Side-chain swaps in a minibinder against a DUF3849 protein

The target was a DUF3849 domain-containing protein from Lachnospiraceae.

Target sequence: MKVVELRAERAKIYDLFDNNNHYYSSTDNRGDGGIFVKVQKETEKVLKENYENDKALLERLDKINNILMESDANTYIDVHGKHLSIATARMYLTELGTEHYFKGAVDVCCDSIFDTCMSTHNNLQADFYDRCWVGRNEEVILDPMHLKEKKAEYRVKENSWGYDLLTKVLLSDATTEVSFIE

Starting binder: MRLSSDTFSFEFKDRELTFKSERFGSRTFKSGDFGSPDLEIMLAMLALSKLKEGEMSEEEVEELLREIFEEFDR

Every structure and binding outcome here was computed, not measured.

Design 1. Per the model, swapping G to T at position 35 and E to D at position 62 probably left affinity unchanged. The binder's loop residue G35 had grazed target T98, whereas T35 rested against target G97. On the second helix, the shorter D62 kept the salt bridge to target K168 and the packing against T167 and L171, suggesting that either acid could reach. The starting binder remained the working design.

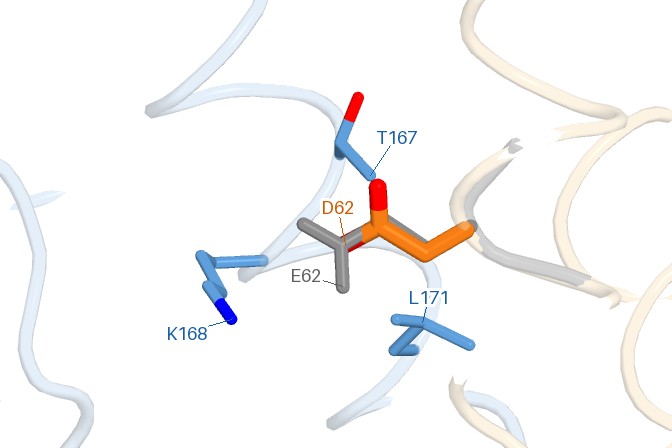
E to D at position 62, with the old side chain gray, the new one orange, and target T167, K168 and L171 blue. Dashes in these pictures mark polar contacts in a single prediction; the text follows the consensus of the predictions, so the two can differ.

Design 2. On this prediction, M to N at position 45 made binding no different. Methionine, on the first helix, had lain against target V4 and E5; asparagine only brushed V4. Elsewhere, binder F34 gained contact with target Y163, and binder F69 lost target L170. The methionine's packing seemed dispensable, but the swap was not kept.

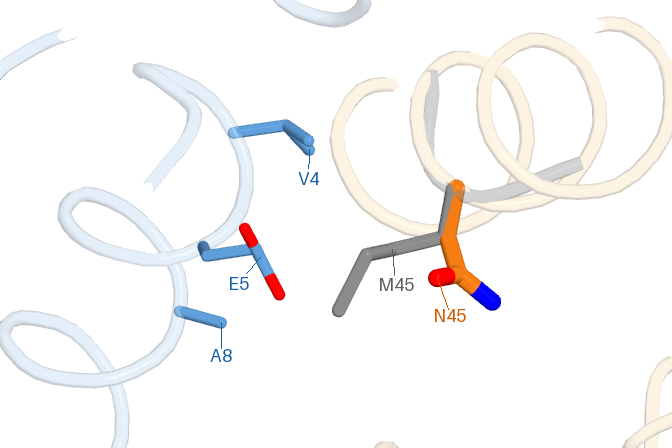
M to N at position 45, beside target V4, E5 and A8.

Design 3. Swapping E to D at position 58 and R to Q at position 66 severely compromised predicted affinity. On the second helix, E58 had only skimmed target L171 and T175, while R66 had formed a salt bridge with target D164. Neutral glutamine may have cost that charge pairing, but the variant had no reliable bound structure and neither swap was tested alone. Both were dropped.

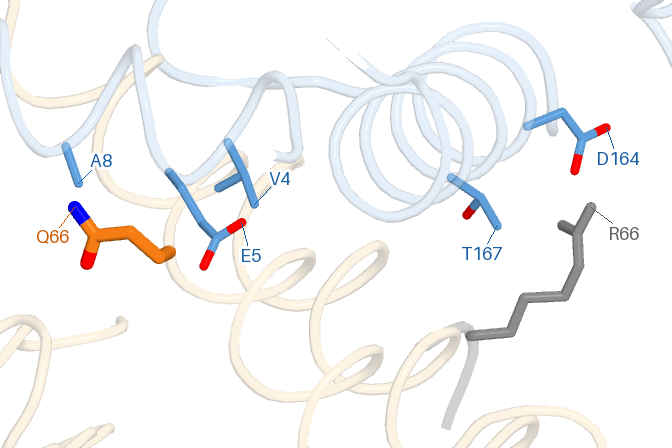
R to Q at position 66, with target D164 and T167 among the residues drawn.

Design 4. Bearing S to T at position 5, the binder was predicted to bind far less strongly, and serine stayed. This loop residue had made no lasting contact with the target, and the variant could not be placed with confidence, so the contacts did not explain the loss.

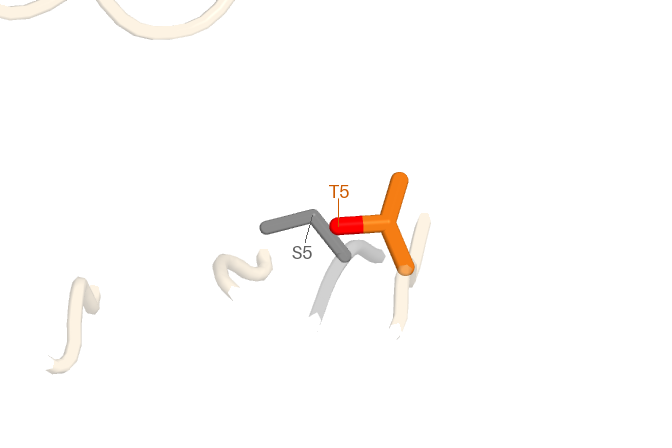
S to T at position 5, with no target residue near enough to draw.

Design 5. Per the model, A to I at position 44 probably lowered affinity sharply. Alanine, on the first helix, had nestled against target V4 and L170. No dependable pose emerged with isoleucine, whose branched bulk may not have fitted where a methyl group had. The swap was discarded.

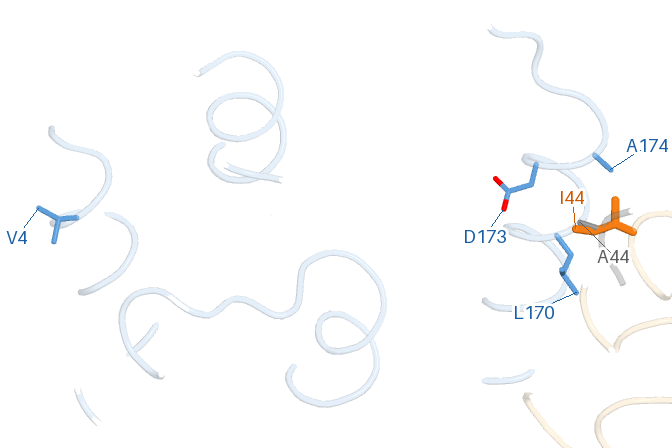
A to I at position 44, among target V4, L170, D173 and A174.

Design 6. On this prediction, E to H at position 40 made binding weaker. Glutamate, also on the first helix, had paired with target R7 and leaned on L166. The variant's placement was uncertain, but a mostly neutral histidine presumably could not replace that salt bridge. The working design kept E40.

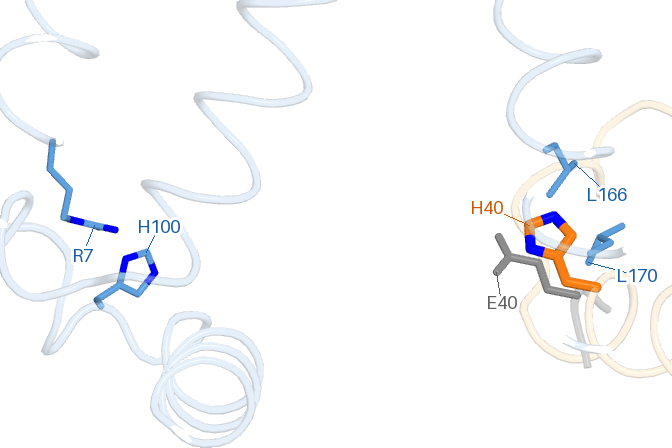
E to H at position 40, near target R7, H100, L166 and L170.

Design 7. The swap of F to N at position 34 greatly reduced computed affinity and was set aside. This loop phenylalanine had scarcely touched target T98, too little to explain the loss, and the variant gave no trustworthy complex. The ring may have supported the binder's own structure in a way a small polar group could not.

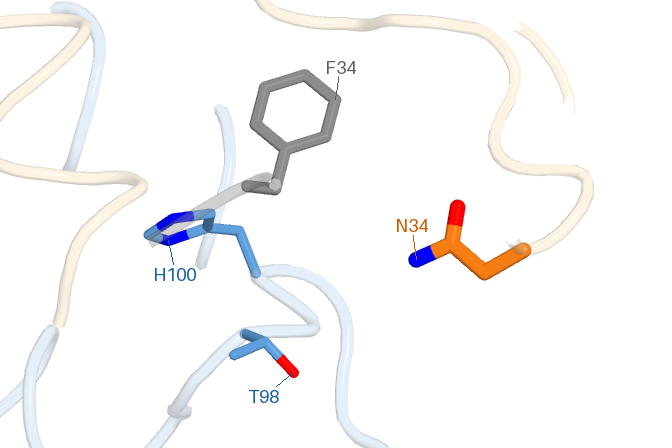
F to N at position 34, near target T98 and H100.

Design 8. Bearing A to L at position 44 and D to M at position 73, the binder was expected to bind much less strongly. A44 had met target V4 and L170, and D73, on the second helix, had touched and hydrogen-bonded to target Y163. The new contacts could not be established. Crowding at position 44 would fit design 5, although methionine's part remained unknown. Neither swap was kept.

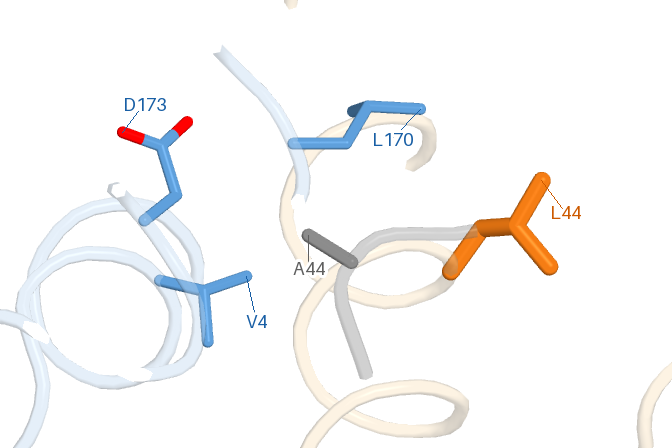
A to L at position 44, beside target V4, L170 and D173.

Design 9. Per the model, A to S at position 44 with D to L at position 73 probably boosted affinity. Serine, little larger than alanine, kept the packing against target V4 and L170 and added hydrogen bonds to the target backbone at L170 and A174. Leucine gave up the hydrogen bond to target Y163 but lay against both Y163 and F102, aromatic partners suited to a nonpolar side chain. Either swap or both could have supplied the gain, and both entered the working design.

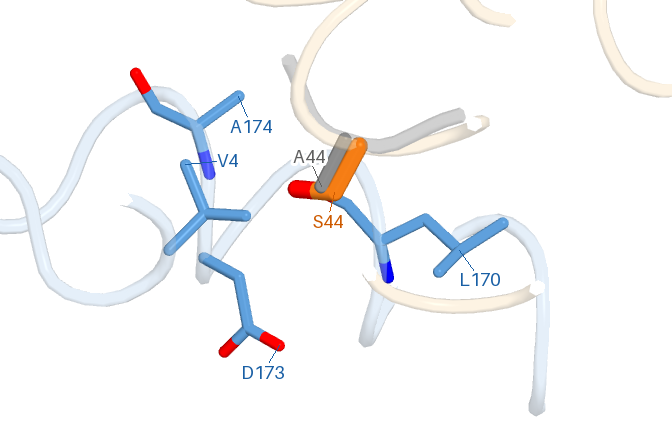
A to S at position 44, among target V4, L170, D173 and A174.

Design 10. On this prediction, L to I at position 73 left binding about the same. Isoleucine held on to target Y163 but lost F102, suggesting that reaching the second ring from here was not essential. Leucine stayed.

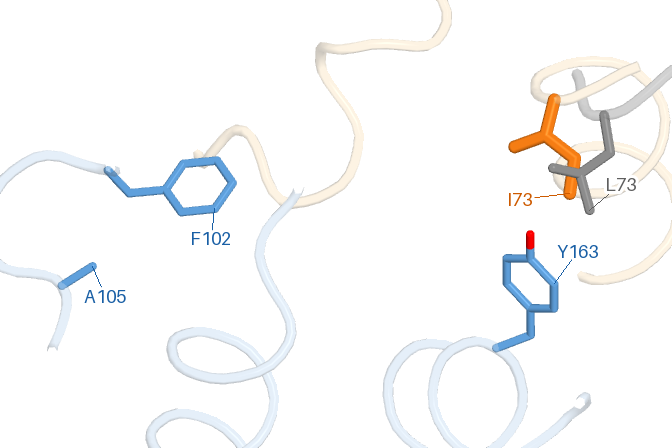
L to I at position 73, near target F102, A105 and Y163.

Design 11. The swap of F to L at position 69 raised predicted affinity. From the second helix, phenylalanine had contacted target F102, Y163, L166, T167 and L170. Leucine touched only Y163 and L166, while binder E70 came to rest on target Y163. A smaller, still hydrophobic side chain may have let the helix settle more comfortably. L69 joined the working design.

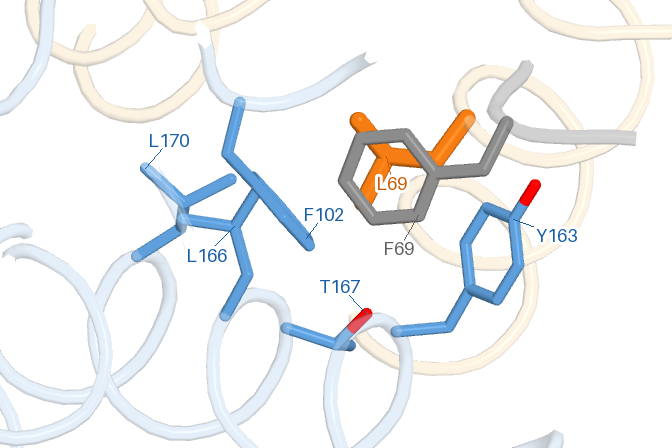
F to L at position 69, facing target F102, Y163, L166, T167 and L170.

Design 12. Bearing I to F at position 41, the modelled binder bound far less strongly. Isoleucine, on the first helix, had packed against target R7 and A8; phenylalanine met V4 and A8 instead. Binder S44 lost its hydrogen bond to target A174, and binder M45 lost target E5. The ring plausibly displaced the helix, at a cost not repaid by new packing of binder L48 against target V4 or a salt bridge from binder K52 to target E5. I41 was retained.

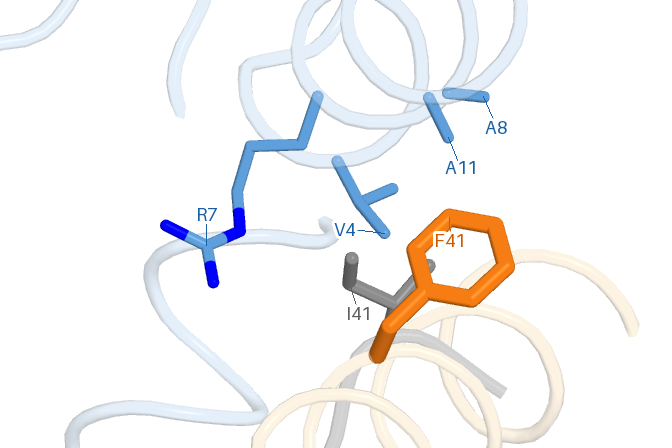
I to F at position 41, beside target V4, R7, A8 and A11.

Design 13. Per the model, M to A at position 45 probably increased affinity. Alanine gave up methionine's packing against target V4 and E5, merely grazing V4. However, binder R23 gained packing with target E5, binder L48 reached target V4, and binder E40 recovered its salt bridge to target R7, while binder E62 lost target T167. Removing bulk may have let the neighbours close in; since asparagine had brought no gain in an earlier background, modest shortening alone was perhaps insufficient. A45 was carried forward.

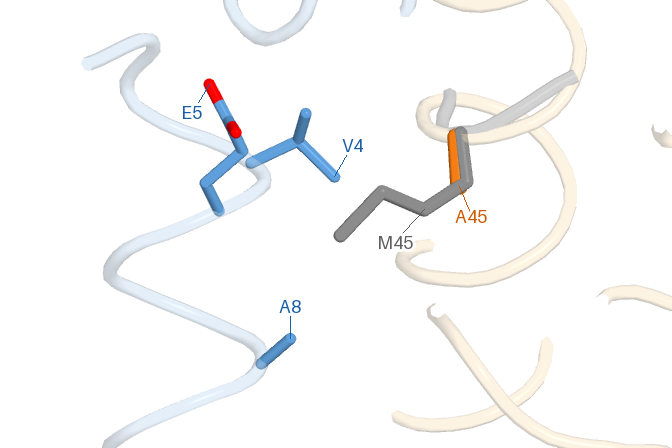
M to A at position 45, beside target V4, E5 and A8.

Design 14. On this prediction, E to V at position 70 made no real difference to binding. Both side chains touched target Y163 from the second helix, although binder R66 lost its own contact with that ring. The charge at position 70 appeared unimportant, and the working design stood unchanged.

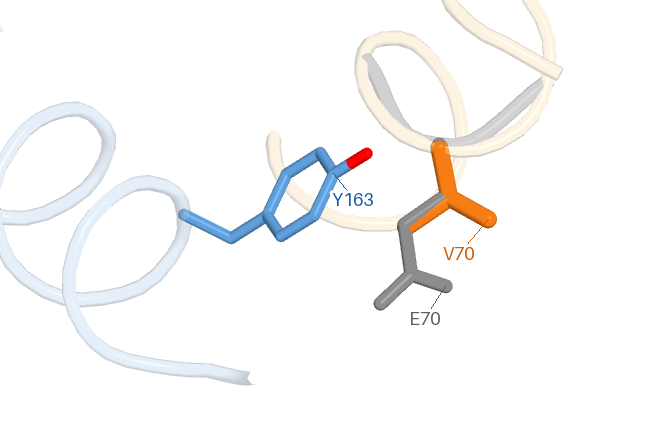
E to V at position 70, next to target Y163.

Design 15. Swapping L to Y at position 65 and R to Y at position 66 heavily compromised computed affinity. On the second helix, Y65 kept leucine's contact with target L170 but lost T167. Y66 still touched target Y163 but exchanged the salt bridge to D164 for a hydrogen bond. Binder E62, L69 and E70 also lost packing against target K168, L166 and Y163, respectively. Added bulk, lost charge or both may have unseated the helix, and the pair was rejected.

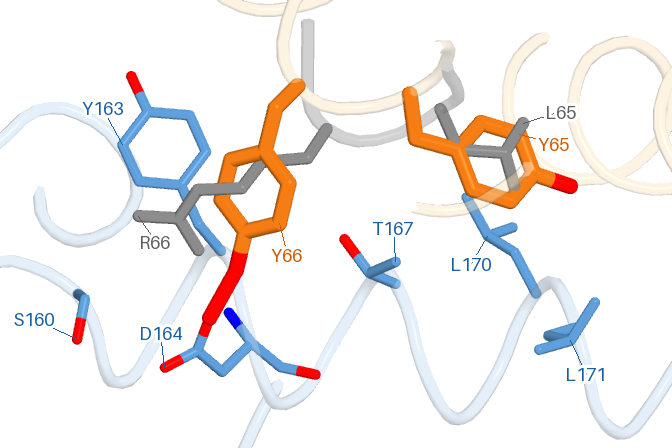
L to Y at position 65 and R to Y at position 66, facing target S160, Y163, D164, T167, L170 and L171.

Design 16. Bearing R to K at position 2, the binder was predicted to bind with essentially unchanged strength. Neither basic side chain made a persistent target contact from this loop, and arginine stayed.

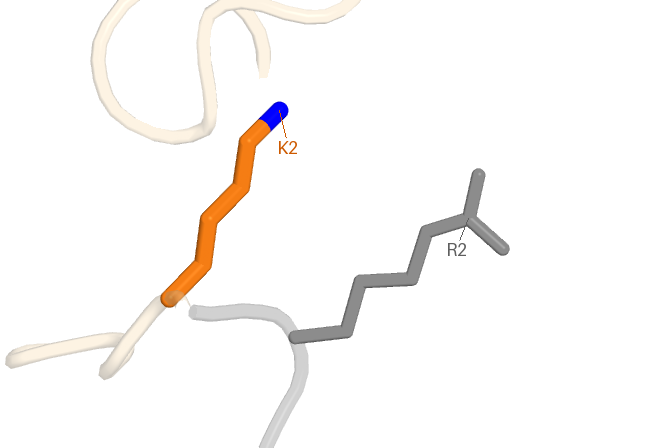
R to K at binder position 2, with no target residue near enough to draw.

The best overall was design 13, which carried S44, A45, L69 and L73. It had a confidently modelled interface and was predicted to bind far better than the starting binder.

Final binder: MRLSSDTFSFEFKDRELTFKSERFGSRTFKSGDFGSPDLEIMLSALALSKLKEGEMSEEEVEELLREILEEFLR

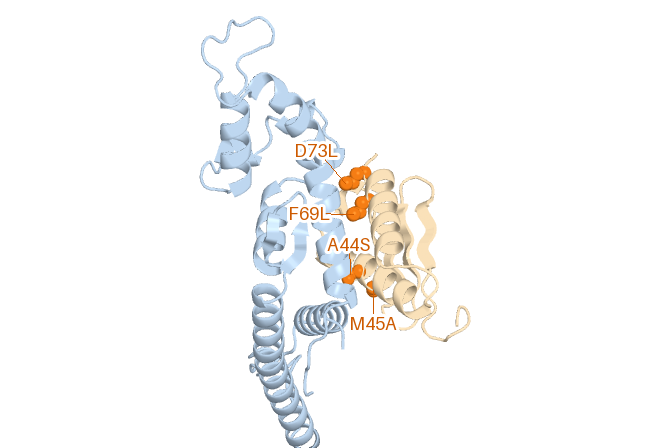
The final complex, with the target pale blue, the binder pale orange, and side chains that differ from the start as orange spheres.

The predictions favored a largely nonpolar interface supported by charge pairs. On the binder's first helix, aliphatic I41, L43 and L48 covered the target surface around V4, A8, L170 and A174. On the second, L65, L69 and L73 covered target F102, Y163, L166, T167 and L170. The binder's loops added aromatic packing, F24 against target E5 and A8, and F34 against target F102 and L166. Binder R23, E40, E62 and R66 paired with target E5, R7, K168 and D164, respectively.

Fit appeared to count for more than size. The model preferred alanine at binder position 45, leucine at 69, and a small hydrogen-bonding serine at 44 together with leucine at 73. It tolerated aspartate at 62, valine at 70 and isoleucine at 73. It disfavored an aromatic ring at 41, large side chains at 44, paired tyrosines at 65 and 66, and designs that removed the charge at 40 or 66. Threonine at 5 and asparagine at 34 were also disfavored, although both positions had shown little or no target contact when swapped.